A shallow, largely nonpolar protein surface poses a particular chemical problem: it offers few partners for charge pairing, so a binder must shield it from water with side chains of complementary shape. The site studied here, on a cupin type-2 domain-containing protein from Rhodobacterales, was made of strands and loops rich in proline, alanine and glycine, with a few larger hydrophobic residues among them.

Target sequence: MTTTGAFDPIYAPQIAALMSLAVFANAAETPLEGGEDPAFGSVRWRTLFCADRTPTRGMVMGIAEFGPMGTLLPHRHGPAEIYFGLAGAGIVTIDGTPHPIAPEVALYIPDDAEHGTVAGPQGLRFLYVFPRDRFADVDYRFSGA

Starting design, a 63-residue minibinder: RARRRRSYPLTPAEYARAKRKHNKAYKEYRDYFKKYKNGEIPLDKEKFAELEKKFLDALAEVQ

Computed backbone of the complex, before any changes:
């Protein structure tokens, strides 16, 4: 089977839950996504766990990546979300209040709170987590639309 | 991780000073951006970079 290494795991949440399978991801080996919809701004991201790509449930996890002065334009969604800083710095504005983010800084973004991000001149990387099975279950509503 | 390595931990007094320096730099960085967002001042990229460097340097001292 010459394509076995490229095969994505078959999504079967009932089977995965019964088997309690461990799932591993390495961000360095994930593709950089985003940049196709200007409503988001300039942000791009790497998906680590998401039920339509990995045999996982209950959590979407990825890494947002911003170039210098890059943006994630203001928006809101259910559910709540967690950010955790990895590299660089920036400002996450949550319901009008600016919150710096930097390595090892965590932010809890409440359900349906308006938020957006501006990266500093060194760029910014942070981990994001949603308590949903997949990214498509998070219905983004952008404030400028 | 970008933190510098230390041969010895900070004393309580050294940590308290580093924490105050960090809190001040955090507020300066945050408040500068807030003034810009509120339309009170234009964004000065060199000043913003200066404040960011101070914030990151002070953060690294307490991590």
């Amino acid at each position: 089977m010459t394509t076995t290494g490229a095969f994505d795991p078959i999504y079967a949440p009932q089977i995965a839950a019964l088997m309690s399978l461990a799932v591993f991801a390495n961000a360095a080996e994930t593709p950089l996504e985003g940049g196709e919809d200007p409503a988001f701004g300039s942000v791009r991201w790497r998906t680590l766990f998401c039920a339509d790509r990995t045999p996982t449930r209950g959590m979407v996890m990825g890494i947002a990546e911003f170039g210098p002065m890059g943006t994630l334009l203001p928006h809101r969604h259910g559910p709540a979300e967690i950010y955790f800083g990895l590299a660089g710095a920036g400002i996450v504005t949550i319901d009008g209040t600016p919150h710096p983010i930097a390595p090892e800084v965590a932010l809890y973004i409440p359900d349906d709170a308006e938020h957006g991000t501006v990266a500093g001149p060194q760029g910014l990387r942070f981990l994001y987590v949603f308590p949903r099975d997949r990214f498509a279950d998070v219905d983004y509503r952008f404030s400028g639309a | 991780r970008a933190r510098r390595r230390r041969s010895y931990p900070l004393t309580p007094a050294e940590y308290a000073r580093a924490k105050r320096k960090h809190n001040k730099a955090y507020k300066e960085y945050r408040d500068y951006f807030k003034k810009y967002k509120n339309g009170e001042i234009p964004l000065d990229k060199e000043k913003f970079a200066e404040l960011e460097k101070k914030f990151l340097d002070a953060l690294a001292e307490v991590q």

All structures and binding outcomes described here were computed, and none was measured experimentally. The binder faced the site with two helices. Each trial edited the incumbent, the best design up to that point, and was compared with it. Edits always refer to the binder, and target residues are identified as such.

## Trial 1: A49S/L56F

A49S/L56F was predicted to impair binding, and the starting design remained the incumbent. Both positions lay in helix 2, where A49 had touched target P121 and L56 had touched target A89. The variant could not be placed reliably on the target. Either the added hydroxyl or the bulkier ring may have disturbed a close nonpolar fit, but their effects were not separated.

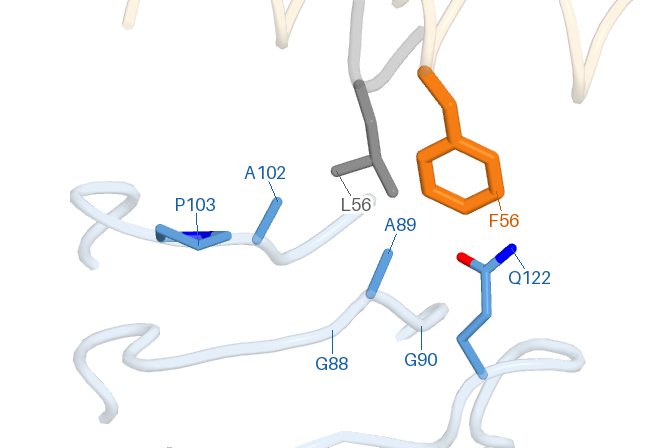
L56F near target A89, A102 and P103, with the old side chain in gray, the new one in orange and target residues in blue. In every panel, a dashed line is a polar contact in that particular model; the description keeps to bonds found in a majority of the models.

## Trial 2: Y26T

Y26T left predicted affinity about the same and was not retained. Y26 in helix 1 had rested against target P100, and threonine did likewise. The proline contact at this position therefore did not appear to need an aromatic ring.

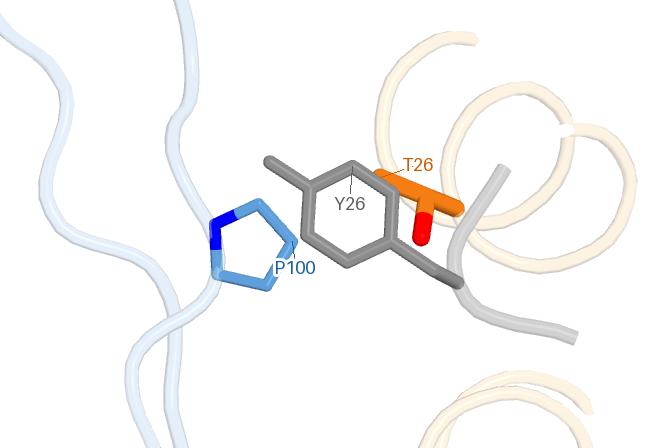
Y26T beside target P100.

## Trial 3: F33I

With F33I, predicted affinity fell, and the edit was dropped. F33 had extended from helix 1 onto target I91 and V118, two branched hydrophobic strand residues. No dependable binding mode emerged with isoleucine. Since it too is nonpolar, the loss suggested that the reach and flat face of the ring mattered here.

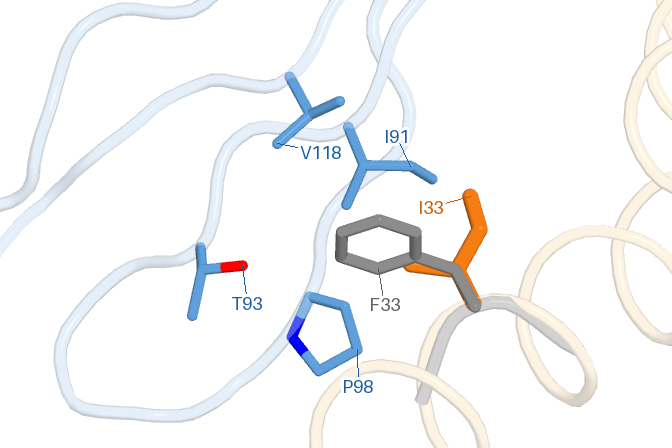
F33I, overlaid on the incumbent's pose, near target I91, T93 and V118.

## Trial 4: F48Y

F48Y was computed to be favorable, and the variant became the incumbent. In helix 2, tyrosine lay against target M69 and P121 just as phenylalanine had. Its hydroxyl may have suited a partly exposed ring edge, but the unchanged contacts did not explain the gain.

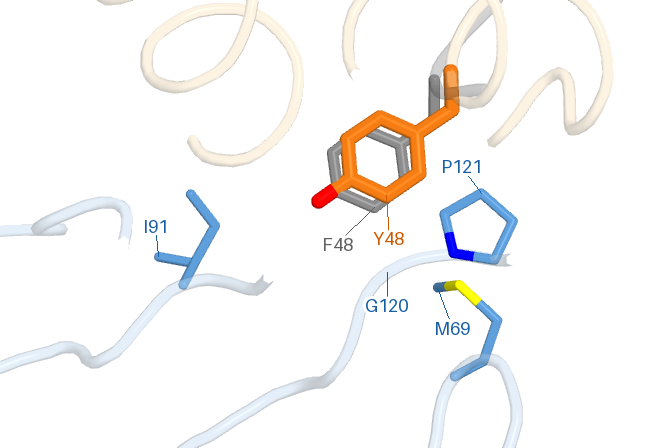
F48Y with target M69, G120 and P121.

## Trial 5: Y29L

Predicted affinity was much lower with Y29L, so the F48Y design stayed in place. Y29 in helix 1 had spanned target I91 and P100, and the leucine variant had no well-defined position on the target. A shorter side chain may have covered these two residues less effectively, at least with the neighboring binder residues as they then stood.

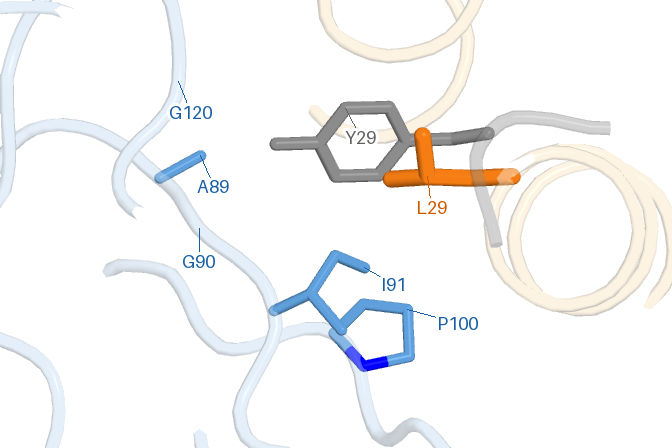
Y29L near target G90, I91 and P100.

## Trial 6: F33Q

The predicted effect of F33Q was strongly negative, and phenylalanine was kept. The edit replaced the ring over target I91 and V118 with a flexible polar amide, and the complex could no longer be modelled with confidence. Burying an amide against hydrocarbon costs hydrogen bonds to water, which may explain why the loss was large.

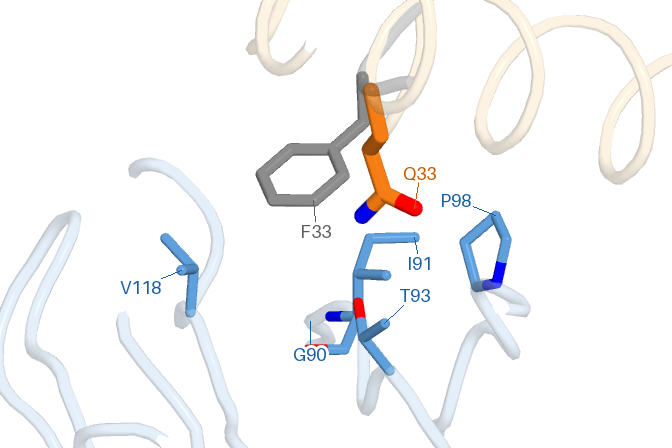
F33Q, superimposed on the incumbent's pose, with target I91, P98 and V118.

## Trial 7: A49E

A49E was computed to be unfavorable and was discarded. The methyl group of A49 had met the ring of target P121, whereas the glutamate variant gave no reliable arrangement. A longer, charged side chain probably fitted this nonpolar contact poorly. That agreed with trial 1, although serine had not been tested alone.

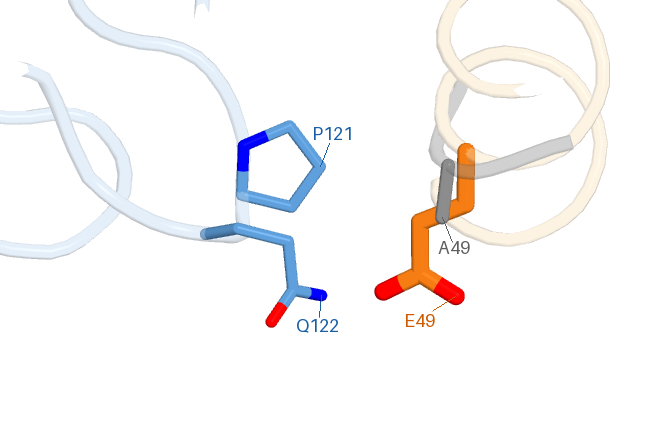
A49E beside target P121 and Q122.

## Trial 8: Y26D/Y29L

Y26D/Y29L made little difference to predicted affinity, and the incumbent stood. D26 still touched target P100, and L29 reached both target I91 and P100, as tyrosine had. Elsewhere, binder Y48 gained target G120, while binder K34, A49 and F55 lost their contacts with target P98, P121 and A102, respectively.

Y29L alone had been strongly unfavorable in the same incumbent, so Y26D appeared to compensate for it. The scattered changes suggested a small shift in how the binder sat, although they did not reveal how aspartate made leucine tolerable.

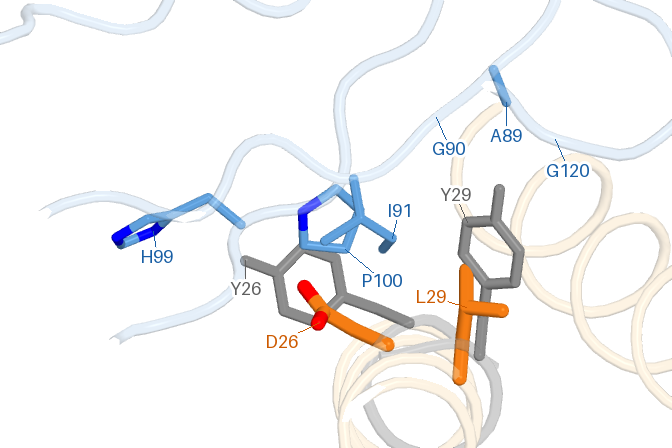
Y26D/Y29L with target I91, H99 and P100.

## Trial 9: R30A/K34E

The predicted effect of R30A/K34E was roughly neutral, and neither edit was carried forward. On helix 1, A30 kept the arginine's contacts with target P98 and P100, and E34 kept the lysine's contact with target P98. Binder A49 lost target P121. The two positive charges thus seemed dispensable, plausibly because the prolines met only the hydrocarbon parts of these side chains.

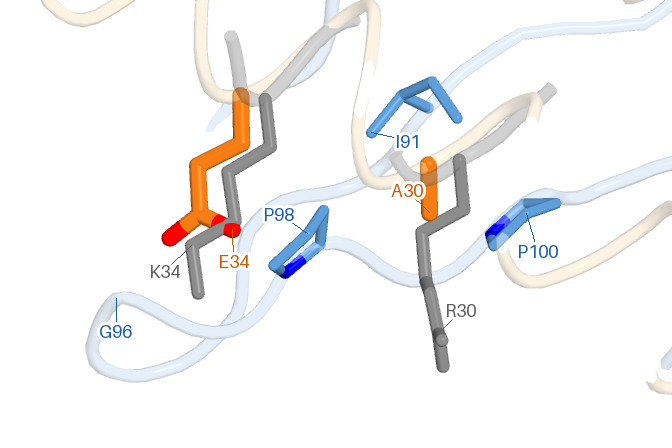
R30A/K34E near target G96, P98 and P100.

## Trial 10: R4E/F33Y

Predicted affinity fell sharply with R4E/F33Y, and the pair was rejected. R4, in the binder's N-terminal loop, had formed a salt bridge with target E104, while F33 had covered target I91 and V118. The variant's placement was uncertain. Repulsion between two glutamates, a hydroxyl forced against a hydrophobic patch, or both could have been responsible.

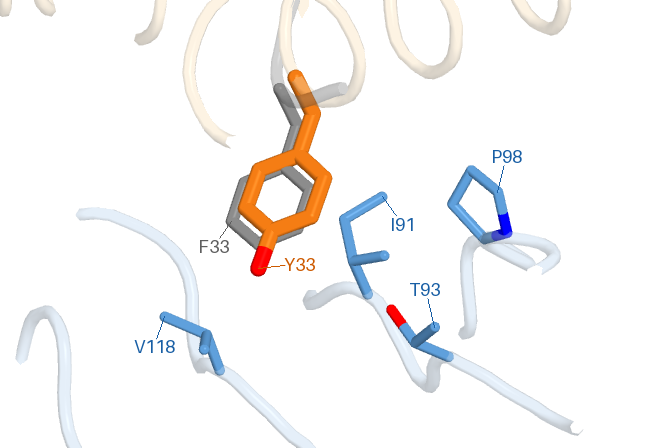
F33Y with target I91, T93 and V118.

## Trial 11: L43R

L43R was predicted to impair binding severely and was not kept. L43, in the loop between the helices, had only grazed target M69, yet the arginine variant yielded no trustworthy complex. So light a contact did not explain the size of the loss. Leucine may have helped to organize the binder's own turn, or a charge may have been poorly tolerated beside the methionine.

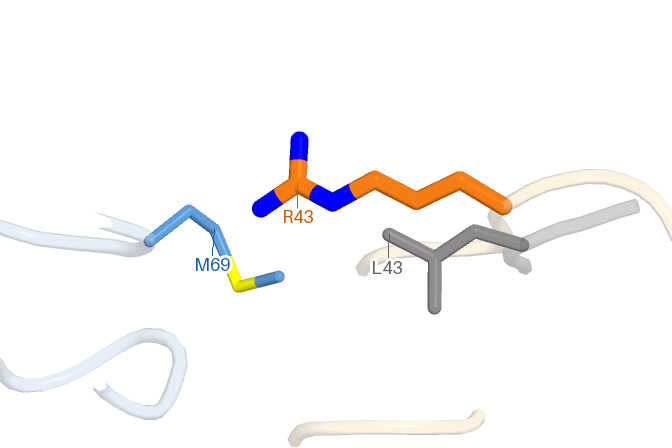
L43R, overlaid on the incumbent's pose, beside target M69.

## Trial 12: R1L/F55S

Predicted affinity was lower with R1L/F55S, leaving the incumbent unchanged. Binder R1 had lain against target E104 and paired with its charge, and F55 in helix 2 had covered target P100 and A102. The variant could not be positioned confidently. It gave up both an ion pair and a broad nonpolar surface, so the loss could not be assigned to either edit.

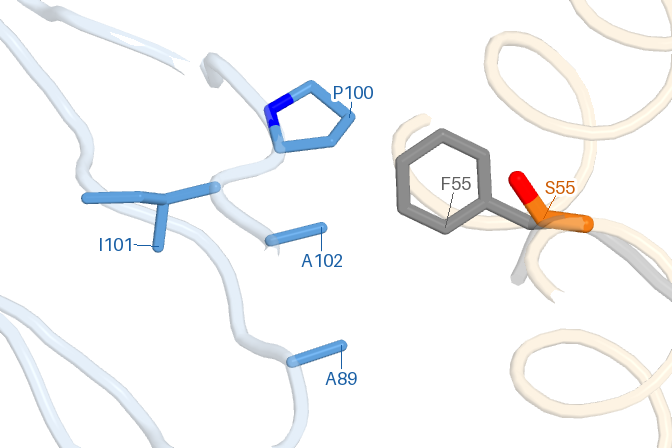
F55S, superimposed on the incumbent's pose, near target P100, I101 and A102.

## Trial 13: R30T

Predicted affinity rose with R30T, which joined F48Y in the incumbent. Threonine preserved the contacts with target P98 and P100, although binder A49 lost target P121 and binder F55 lost target A102. A compact, branched side chain may have fitted against the prolines with less loss of flexibility than arginine. The contacts alone did not account for the gain, and alanine here had brought none when paired with K34E.

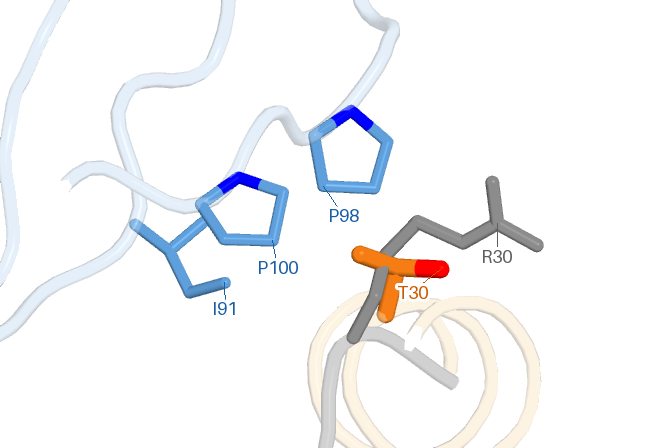
R30T with target I91, P98 and P100.

## Trial 14: E52K

E52K was computed to be highly unfavorable, and glutamate stayed. E52 in helix 2 had leaned on target A89 without forming a salt bridge to the target, and no clear binding mode was found with lysine. That contact did not explain such sensitivity. Charge reversal might have disturbed interactions within the binder, which was already rich in lysine and arginine.

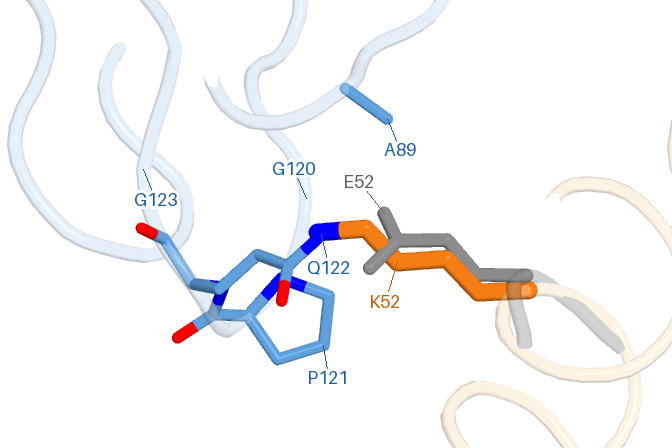
E52K, laid onto the incumbent's pose, near target A89, P121 and Q122.

## Trial 15: K34M/K53N

K34M/K53N was predicted to improve binding, and both edits entered the incumbent. M34 retained the contact with target P98, offering the proline an uncharged, hydrophobic side chain. In helix 2, K53 had lacked a consistent partner, whereas N53 formed a hydrogen bond with target Q122. Binder L43 and A49 also came into contact with target M69 and P121, respectively. Either edit, or both, could have supplied the gain.

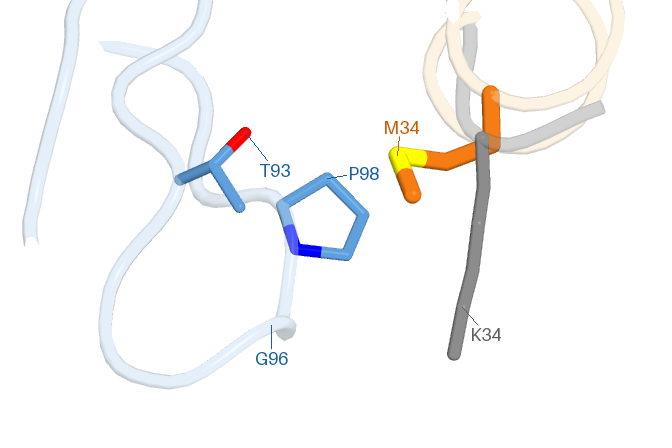
K34M beside target T93, G96 and P98.

## Trial 16: F33I/M34H

With F33I/M34H, predicted affinity was far lower, and neither edit was adopted. F33 and M34 had together covered target I91, V118 and P98, and the variant had no reliable placement. F33I had already been unfavorable alone, making it a likely contributor. Whether the more polar histidine added to the loss remained unresolved.

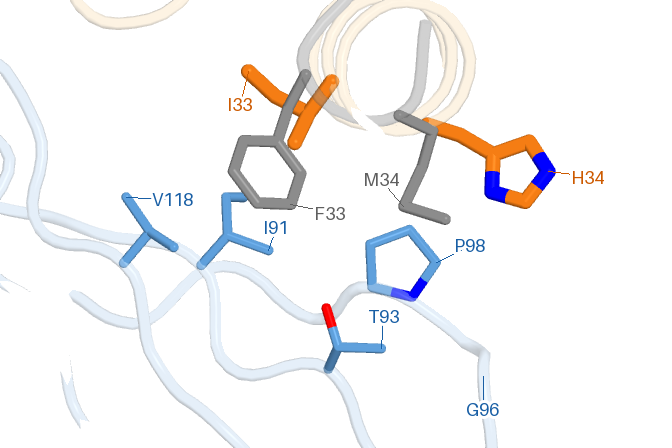
F33I/M34H with target I91, P98 and V118.

## Trial 17: K27R/E52F

K27R/E52F had a strongly negative predicted effect and was set aside. K27 in helix 1 had made no persistent target contact, while E52 had touched target A89. The variant's binding mode was undetermined. The conservative nature of K27R and the earlier E52K result cast suspicion on position 52, where glutamate's charge or shape may have been needed, but E52F was not isolated.

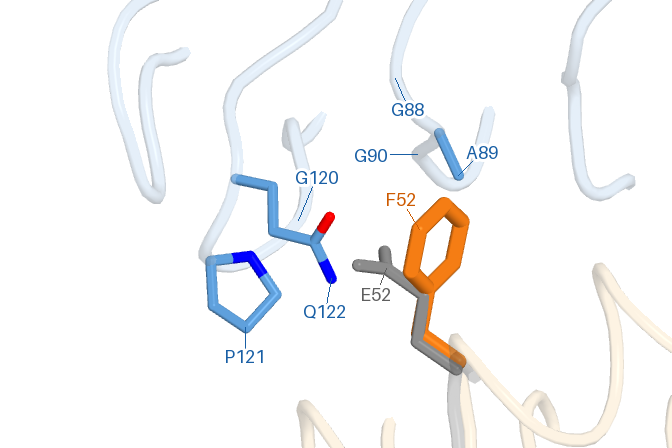
E52F, overlaid on the incumbent's pose, with target A89, G120 and P121.

## Trial 18: K45I/F55W

Predicted affinity was higher with K45I/F55W, and this variant became the incumbent. Near the start of helix 2, K45 had only brushed target P121, whereas I45 settled against both target M69 and P121. Farther along, F55 had contacted target P100, and the larger W55 extended across target P100, I101 and A102. Both edits plausibly buried more nonpolar surface, although their separate contributions were unknown.

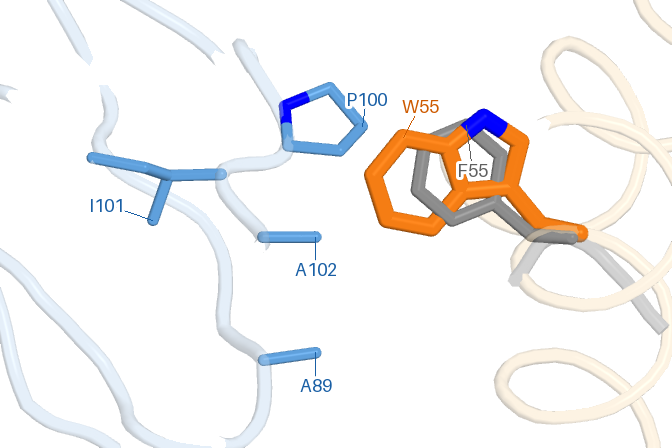
F55W near target P100, I101 and A102.

## Trial 19: Y48R

Predicted affinity fell steeply with Y48R, and tyrosine was retained. Arginine kept the contact with target P121 and formed hydrogen bonds to the backbone of target V118 and A119, but it lost target M69. Binder I45 also lost target M69, and binder A49 lost target P121. The new hydrogen bonds apparently could not repay the lost packing and the cost of stripping water from a charged group.

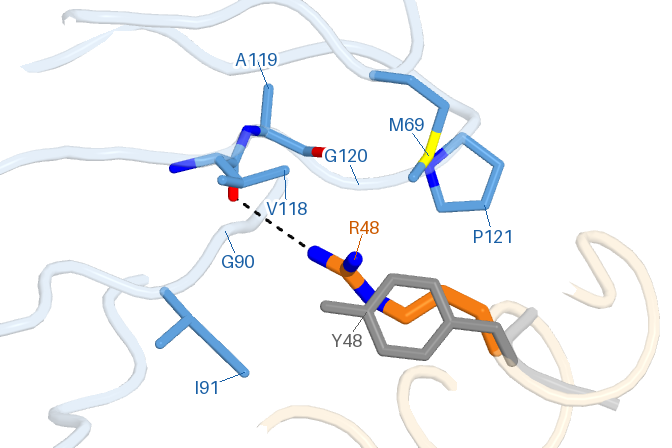
Y48R with target M69, V118, A119 and P121.

## The final design and the needs of the site

The best design was the incumbent from trial 18. It carried R30T/K34M/K45I/F48Y/K53N/F55W, had a confidently modelled interface, and was far higher in predicted affinity than the start.

Final sequence: RARRRRSYPLTPAEYARAKRKHNKAYKEYTDYFMKYKNGEIPLDIEKYAELENKWLDALAEVQ

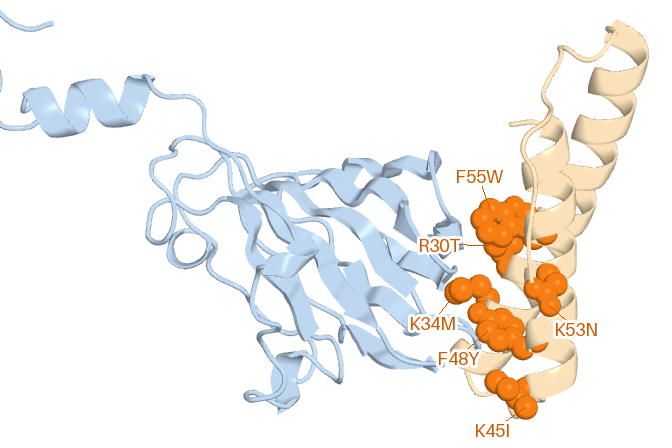
The whole final complex, with the target in pale blue, the binder in pale orange and side chains that differ from the start as orange spheres.

The predictions favored an interface carried by aromatic side chains: F33 over target I91 and V118, Y29 across target I91 and P100, and Y48 against target M69 and P121. Every variant that replaced F33 fared worse, while leucine at position 29 was tolerated only alongside Y26D.

Around these rings, the predictions favored a compact threonine at position 30 against target P98 and P100, a small alanine at 49, and retention of L43 and E52. Hydrophobic M34, I45 and W55 were also favored, though each arrived in a paired edit. So did N53, whose hydrogen bond was not among the final contacts. At the margins, binder L56 touched target A89, binder R5 paired with target E104, and binder Q63 hydrogen-bonded to the backbone of target P103. Position 26 was comparatively permissive.

The predictions argued against introducing charge at binder positions 43, 48 or 49, reversing it at 52, or exchanging close nonpolar packing for polar groups, even when those groups could form hydrogen bonds.